A glycine in one of the target's helices marked the heart of this site: having no side chain, it left the backbone open to a binder's close approach. The target was a putative antibiotic biosynthesis monooxygenase from bacteria, and the binder was a 94-residue miniprotein. All structures and outcomes described here were predicted by a model, and none was measured in an experiment.

Target sequence: MIVMIVVRITLNVRAEKQMELLQTLLSLIEPVKKEKGCKSYAIFCDIKDKNSFCIMEEWTTQKDLNRHLKSLRFGVLLGTKPLLQKPPIVRIHTKAGVQGMAAVEEARAQGGE

Starting binder sequence: SEDDEALEEFVEKVERSDDGDGISGEERLLRVLYSLREQADSSADAPLVDAIRKKFTRAMAQAETNNAAEVIRKVLAELSPDERRVLAEVAAEQ

This is the structural model for those sequences.
């Protein structure tokens, strides 16, 4: 049985930093796809708003997602903060409901568990 | 050199992960990345800053473990003397 968790991350980039954000996000695709439990990892750009990027992730288990959220690789995504017009918006959809950035911060604060 | 000594001291700080101030090695690495991105907008060393940032981004994206010190050492091995000088200045502020 596969329990799928969906993560949606919205990034509103500063116009002069659009290419740097894109190049940064592209560097993550293949490494994240190789992580245990990653079922998909895709990047979208809003057709009507070229500064709006969305990352869609699918994960089999909370444990695998938590490992991803704690990783230095996820730190690459967090490191894009100076490129953004506003904080990233995170939505994590599980059977229990929807969580936001606070869940990311909690996962990373717990260390190597 | 003084730059190399400063960088090794920073790596040792990152390896200890909690140097009594509650800052993890991972958080120290993230602070370096934030500083590099902020300096790229306003520094006379902007091309060096950008090159260092790209090397860190690639190393972190490819990392097989969550060992921040290991990533920093990998990047240090790829840096020119001028890049090491710039990174040492950034690291000293952390």
């Amino acid at each position: 049985m596969i329990v799928m968790i969906v993560v949606r991350i919205t990034l509103n980039v500063r116009a002069e930093k659009q290419m740097e954000l894109l190049q940064t996000l592209l560097s993550l695709i293949e490494p994240v796809k190789k992580e245990k439990g990653c079922k998909s990892y895709a990047i979208f750009c809003d057709i009507k708003d070229k500064n709006s990027f969305c990352i869609m992730e699918e994960w089999t288990t909370q444990k695998d997602l938590n490992r991803h959220l704690k990783s230095l690789r996820f730190g690459v995504l967090l490191g894009t903060k100076p490129l953004l017009q506003k904080p990233p918006i995170v939505r994590i959809h599980t059977k229990a409901g929807v969580q936001g950035m606070a869940a990311v911060e909690e996962a990373r604060a717990q260390g190597g568990e | 050199s003084e730059d190399d000594e400063a960088l090794e001291e920073f790596v040792e700080k990152v390896e200890r992960s909690d140097d009594g101030d509650g800052i993890s090695g991972e958080e120290r690495l993230l602070r370096v990345l934030y500083s590099l991105r902020e300096q790229a907008d306003s520094s006379a060393d902007a091309p060096l800053v950008d090159a260092i940032r790209k090397k860190f981004t690639r190393a972190m994206a490819q990392a097989e473990t969550n060992n921040a010190a290991e990533v920093i050492r990998k990047v240090l091995a790829e840096l020119s003397p001028d890049e090491r000088r710039v990174l040492a200045e950034v690291a000293a502020e952390q």

At the start, the binder's second helix lay over that glycine, Gly79. Binder Tyr34 rested against it, while binder Arg37 hydrogen-bonded to its backbone and formed a salt bridge with target Glu20. The binder's third helix and the following loop met target Ser27, Leu72, Arg73 and Val76. Each candidate carried one substitution and was compared with the parent, meaning the best design up to that point.

Changing binder Ser24 to Ala gave a candidate that scored below the parent. Neither side chain kept a steady contact with the target from this loop, so the contacts did not explain the loss. Serine's hydroxyl may have helped shape the loop.

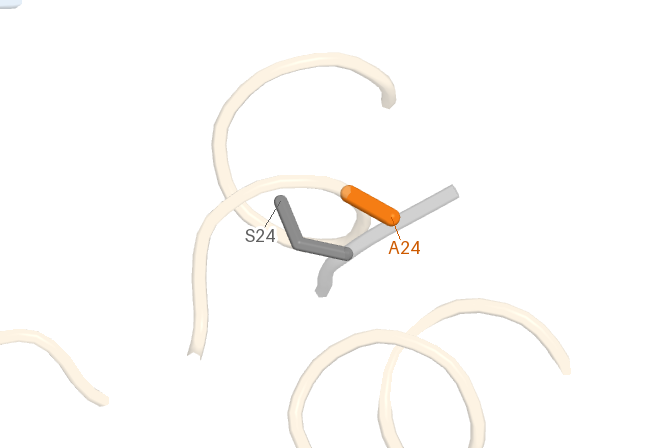
Binder Ser24 to Ala, with the old side chain in gray and the new one in orange; target residues, blue in these close-ups, were too distant to be drawn here. Dashes in these pictures mark polar contacts in a single prediction; the text counts only contacts that most of the models share.

The substitution of Tyr34 to Phe, in the binder's second helix, was predicted to diminish binding sharply. Tyrosine had lain against target Gly79, Lys81 and Pro82, whereas phenylalanine kept only Pro82. The two differ by just a hydroxyl, which suggested that the ring sat less well here without its polar tip.

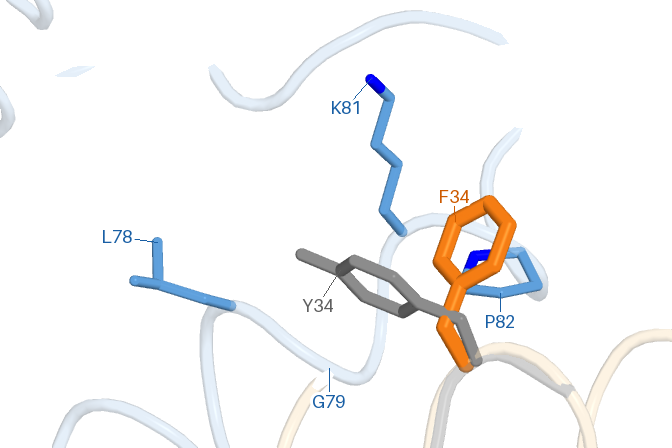
Binder Tyr34 to Phe, beside target Leu78, Gly79, Lys81 and Pro82.

With Asn66 to Trp, in the loop after the binder's third helix, the modelled interface deteriorated greatly. Asparagine had touched target Ser71 and hydrogen-bonded to the backbone of Leu72. The candidate could not be placed on the target with confidence, so its contacts were unknown, but a bulky indole plausibly did not fit where a small amide had.

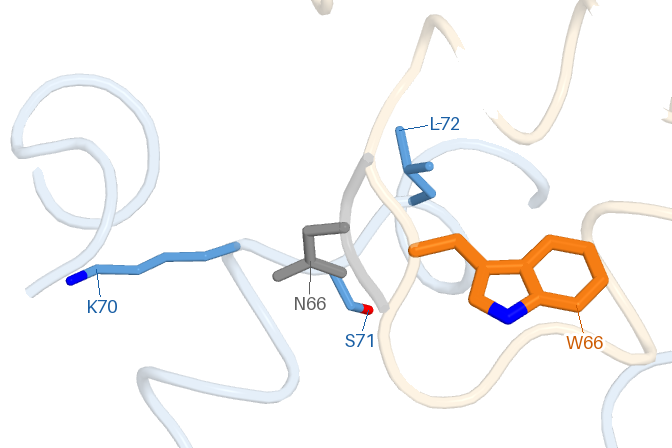
Binder Asn66 to Trp, laid onto the parent's pose near target Lys70, Ser71 and Leu72.

Binder Tyr34 to Ala scored about level with the parent and was not kept. Alanine only grazed target Pro82, and binder Met60 lost its contact with target Gly75. Removing the whole ring thus cost less than removing its hydroxyl, so neither could be called essential. Perhaps a purely nonpolar ring was itself unfavorable here, though the contacts did not settle the matter.

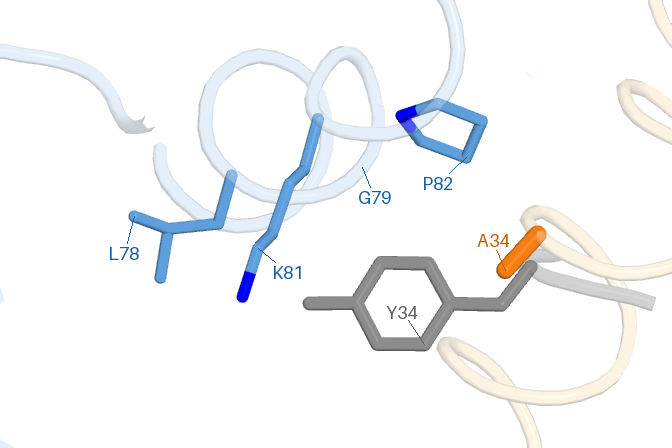
Binder Tyr34 to Ala, with target Leu78, Gly79, Lys81 and Pro82.

In the binder's third helix, Thr57 to Ser was predicted to destabilize the complex markedly. Threonine had brushed target Thr24, Ser27 and Val76; serine brushed only Val76, and binder Met60 came away from target Gly75. The penalty was large for such light contacts, and the missing methyl group may have filled a small gap between the helices.

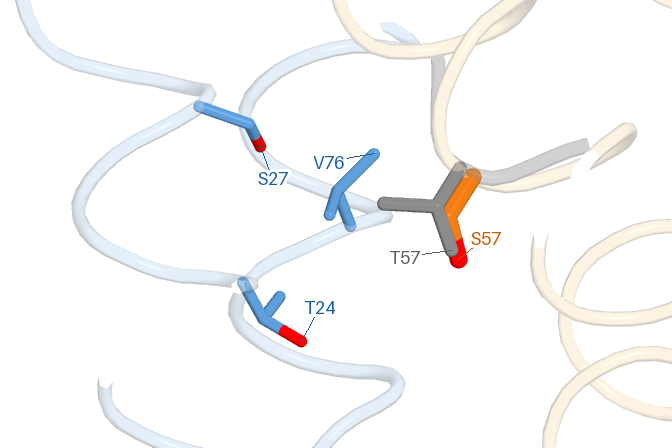
Binder Thr57 to Ser, facing target Thr24, Ser27 and Val76.

The modelled interface deteriorated with Arg37 to Gln in the binder's second helix. Glutamine preserved the hydrogen bond to the target's Gly79 backbone and the packing against Pro82 and Leu83. It gave up the salt bridge to Glu20, the hydrogen bond to Thr24 and the contact with Thr80, probably because it is shorter and uncharged. Binder Met60 again lost target Gly75.

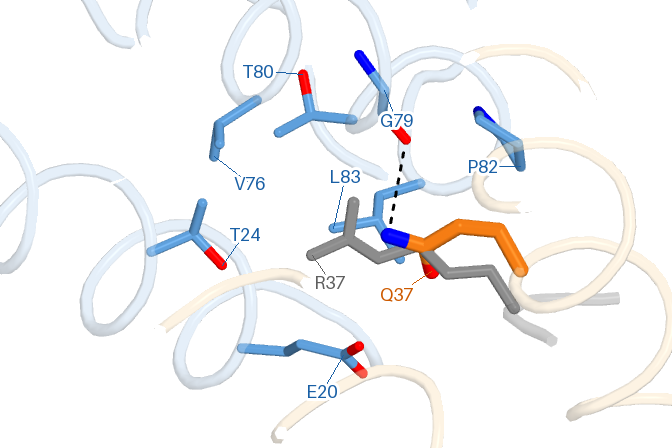
Binder Arg37 to Gln, among target Glu20, Thr24, Gly79, Thr80, Pro82 and Leu83.

A candidate bearing Arg31 to Gln, in the same binder helix, scored above the parent. Neither residue held a steady contact with the target, so the gain had no direct explanation at the interface. Removing a positive charge may have altered the local electrostatics. Gln31 was carried forward in the new parent.

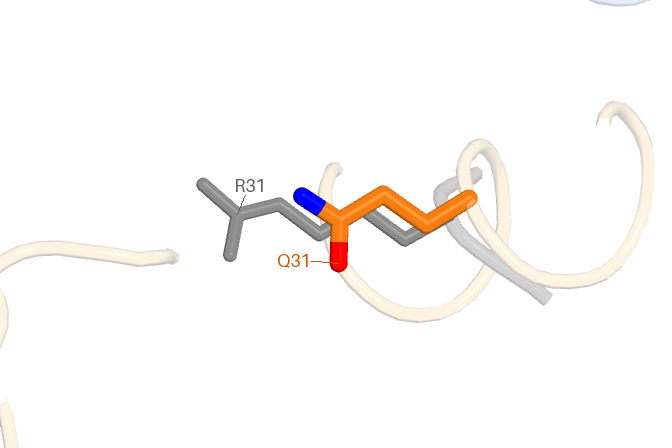
Binder Arg31 to Gln, with no target residue near enough to be drawn.

Ala51 to Thr, in the binder's third helix, was predicted to boost binding. Position 51 made no lasting contact before or after, yet the interface changed elsewhere. Binder Ser24 gained a hydrogen bond to target Arg108, and binder Glu26 and Glu27 settled against target Gly75. Meanwhile binder Leu30 left Gly75, binder Tyr34 left target Lys81, and binder Arg37 lost its salt bridge with target Glu20. The effect seemed indirect, perhaps an adjustment in how the binder's helices sat together. Thr51 joined Gln31 in the parent.

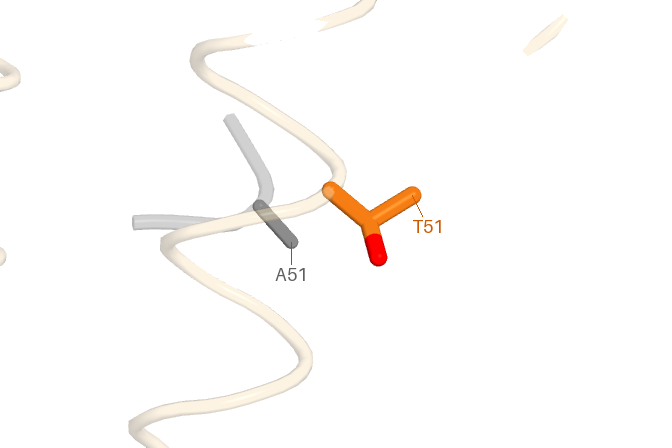
Binder Ala51 to Thr, with no target residue within drawing distance.

Glu38 to Asp, in the binder's second helix, left predicted binding essentially unchanged. Aspartate kept the salt bridge with target Arg14 and added another with Lys17. However, binder Glu64 lost its pairing with target Arg73, binder Glu27 left target Gly75, and binder Asp50 drew near the like-charged target Glu20. These changes may have cancelled out, and Glu38 stayed.

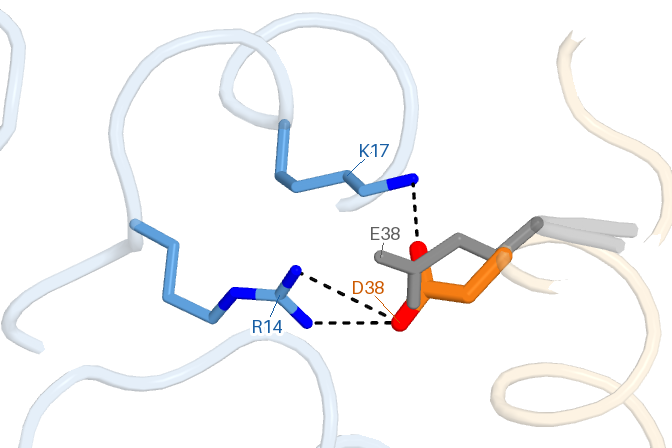
Binder Glu38 to Asp, next to target Arg14 and Lys17.

The candidate with binder Gly20 to Asp scored on a par with the parent and was set aside. Neither residue engaged the target steadily, and this loop position apparently had room for a charged side chain.

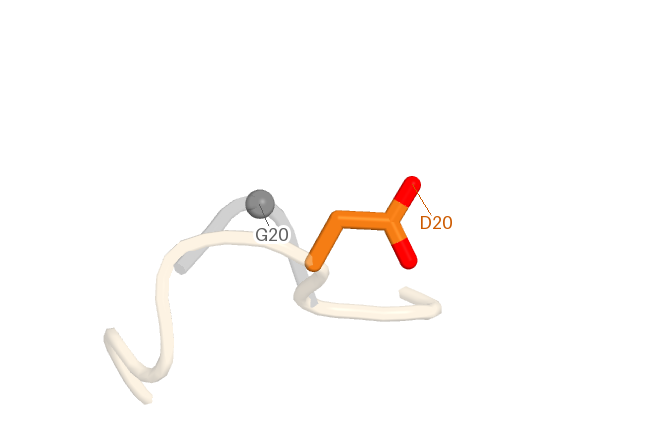
Binder Gly20 to Asp, with no target residue close enough to appear.

Further along that binder loop, Ile23 to Val made no appreciable difference to predicted binding. Neither branched side chain had a stable hold on the target. Binder Leu30 picked up a contact with target Val76 without evident benefit, and the parent kept Ile23.

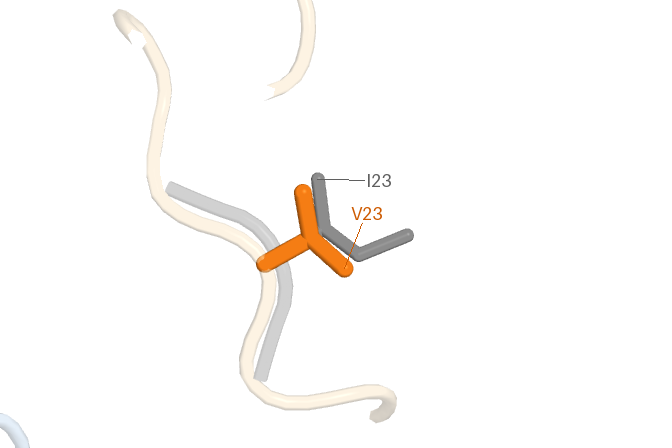
Binder Ile23 to Val, with the target too far away to be drawn.

Leu30 to Glu, in the binder's second helix, was predicted to destabilize the complex severely. Leucine had covered target Gly79; glutamate instead paired with target Arg108, and the binder shifted. Binder Ser24 and Glu26 lost their own bonds to Arg108, although binder Arg37 regained target Glu20, Gly79 and Pro82. The flat surface at the glycine probably suited a nonpolar partner, and the new salt bridge seemed merely to displace existing bonds.

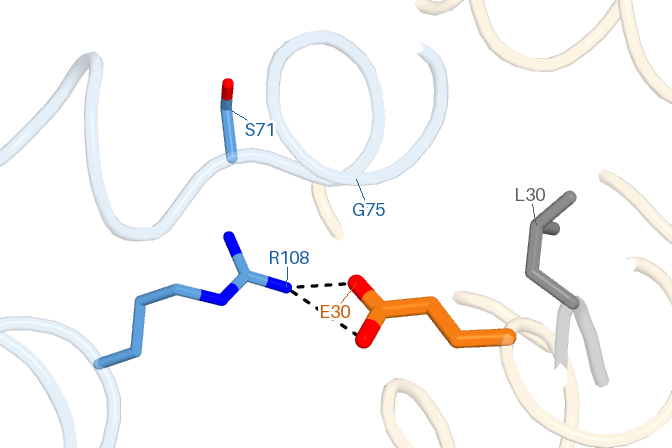
Binder Leu30 to Glu, with the parent laid onto the new pose near target Ser71, Gly75 and Arg108.

With Glu27 to Thr in the same binder helix, the modelled interface neither improved nor deteriorated. Glutamate had leaned on target Gly75 and Leu78; threonine kept Leu78 and hydrogen-bonded to the Gly75 backbone, while binder Gln31 bonded to the Leu78 backbone. Binder Ser24 and Glu26 let go of target Arg108, which may have offset those gains. The substitution was not adopted.

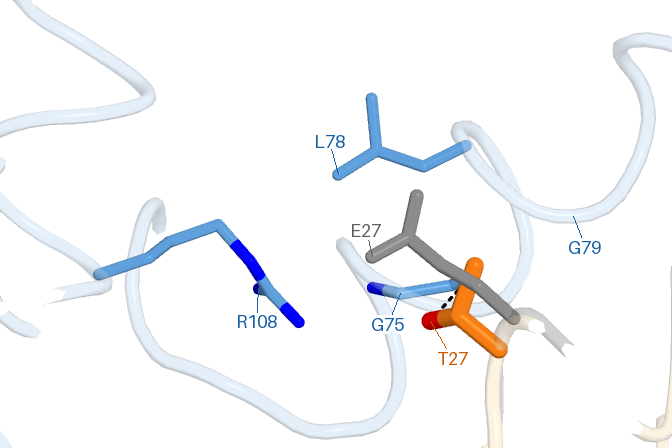
Binder Glu27 to Thr, alongside target Gly75, Leu78, Gly79 and Arg108.

Binder Glu38 to Lys was predicted to diminish binding. The salt bridge with target Arg14 disappeared, and lysine found no steady partner. Binder Arg37 recovered target Glu20 and Thr24, but binder Ser24, Glu26 and Glu27 lost contacts at target Arg108 and Gly75. Since aspartate had been tolerated, negative charge appeared to matter more than length opposite this basic patch.

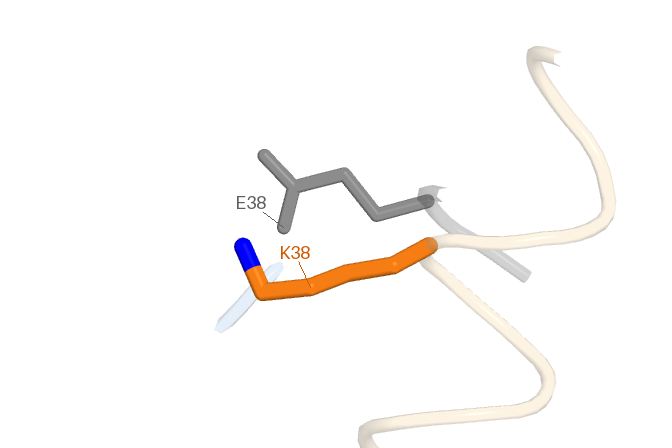
Binder Glu38 to Lys, with the parent laid onto the new pose and no target residue near enough to be drawn.

Ala61 to Ile, late in the binder's third helix, scored below the parent. The backbone hydrogen bond to target Arg73 survived, and isoleucine added packing against target Ser27, Leu28, Pro31 and Val76. But the binder moved, separating its Ser24 from target Arg108 and its Glu26 and Glu27 from target Gly75. The extra local packing apparently did not repay the disturbance elsewhere.

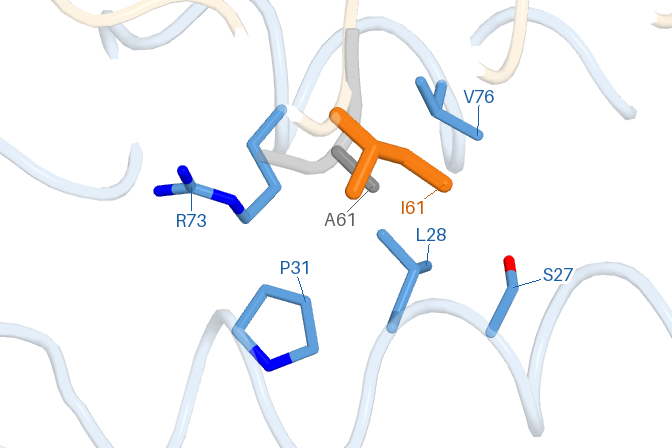
Binder Ala61 to Ile, amid target Ser27, Leu28, Pro31, Arg73 and Val76.

At the neighboring binder position, Gln62 to Met left the predicted stability of the complex much as it was. Glutamine had skimmed target Pro31 and Arg73, whereas methionine rested more fully on Pro31. That nonpolar contact was perhaps too peripheral to matter, and Gln62 remained.

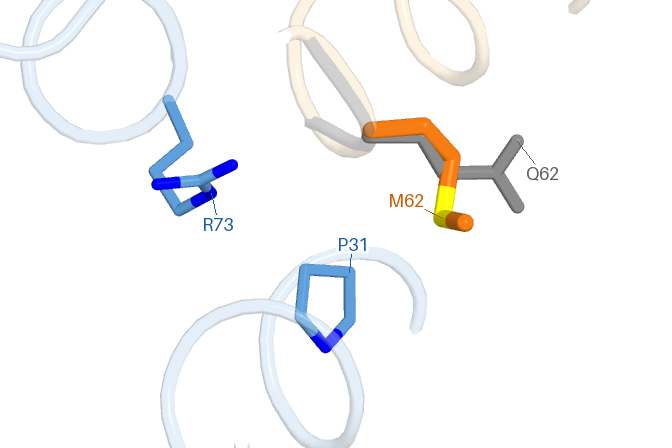
Binder Gln62 to Met, near target Pro31 and Arg73.

Changing binder Ala61 to Ser was predicted to destabilize the complex. Serine kept the backbone bond to target Arg73 and touched Ser27, but the contacts at target Arg108 and Gly75 that isoleucine had disrupted were lost again. Bulk alone could not explain both results. Alanine favors a helix more than either replacement does, which may have helped seat this segment.

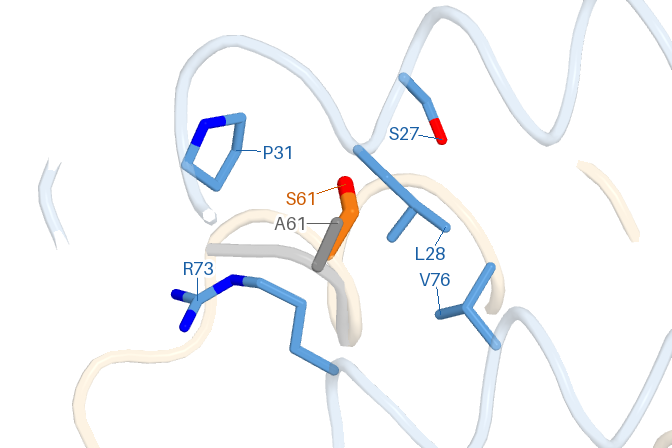
Binder Ala61 to Ser, with target Ser27, Leu28, Pro31, Arg73 and Val76.

Binder Asn66 to Trp, now made in the parent carrying Gln31 and Thr51, scored far below that parent. Here asparagine had only light contact with target Lys70, Ser71 and Leu72, yet tryptophan again left the binder without a reliable placement. The repeat suggested that this loop position could not accommodate so large a ring.

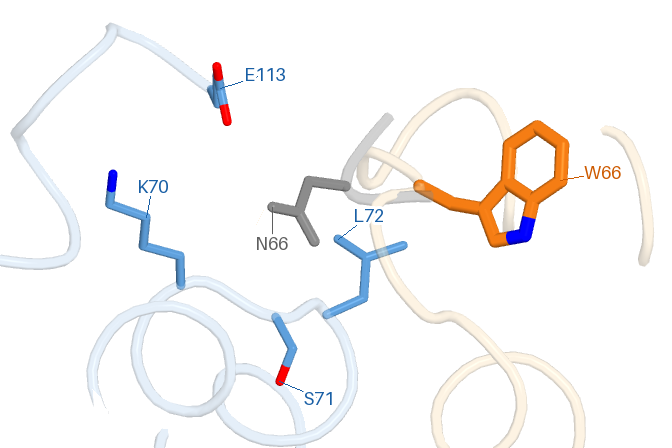
Binder Asn66 to Trp, laid onto the parent's pose beside target Lys70, Ser71, Leu72 and Glu113.

The best design overall combined Arg31 to Gln with Ala51 to Thr. It scored above the starting design, and its interface was predicted with confidence.

Final binder sequence: SEDDEALEEFVEKVERSDDGDGISGEERLLQVLYSLREQADSSADAPLVDTIRKKFTRAMAQAETNNAAEVIRKVLAELSPDERRVLAEVAAEQ

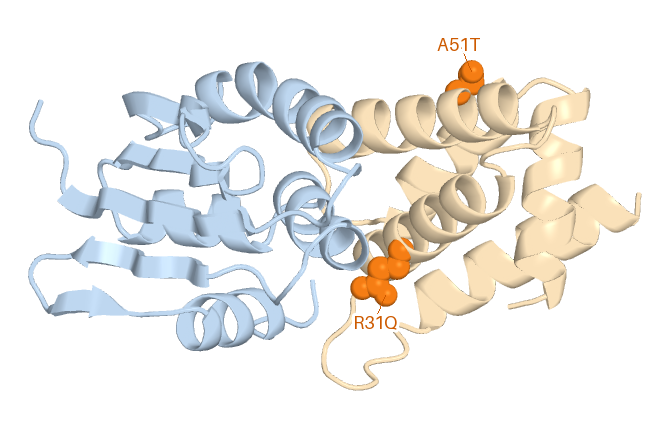
The whole final complex, with the target in pale blue, the binder in pale orange and the side chains that differ from the start as orange spheres.

Taken together, the predictions favored a binder that covered the target's surface around Gly75 and Gly79 and met the surrounding charges with opposite ones. At the center, the binder's nonpolar Leu30 lay on target Gly79, and its Met60 and Val71 on target Leu72. Binder Tyr34 finally spanned target Glu20, Gly79, Thr80, Pro82 and Leu83 and hydrogen-bonded to Thr24, taking much of the ground first held by binder Arg37. Around the rim, binder Ser24 and Glu26 held target Arg108, an acidic residue at binder position 38 faced target Arg14, and binder Arg53 paired with target Glu20. Target Arg73 was met by binder Glu64 and the backbone of Ala61 and Ala63.

Within the binder, the predictions also preferred Gln31, which ended up against target Pro82, along with Thr51, Thr57 and a small, helix-forming Ala61. They disfavored glutamate at 30, lysine at 38, isoleucine or serine at 61 and tryptophan at 66, as well as, in the starting design, alanine at 24, phenylalanine at 34, glutamine at 37 and serine at 57. Added local contacts brought no predicted gain when they came at the expense of the binder's hold on target Gly75 and Arg108.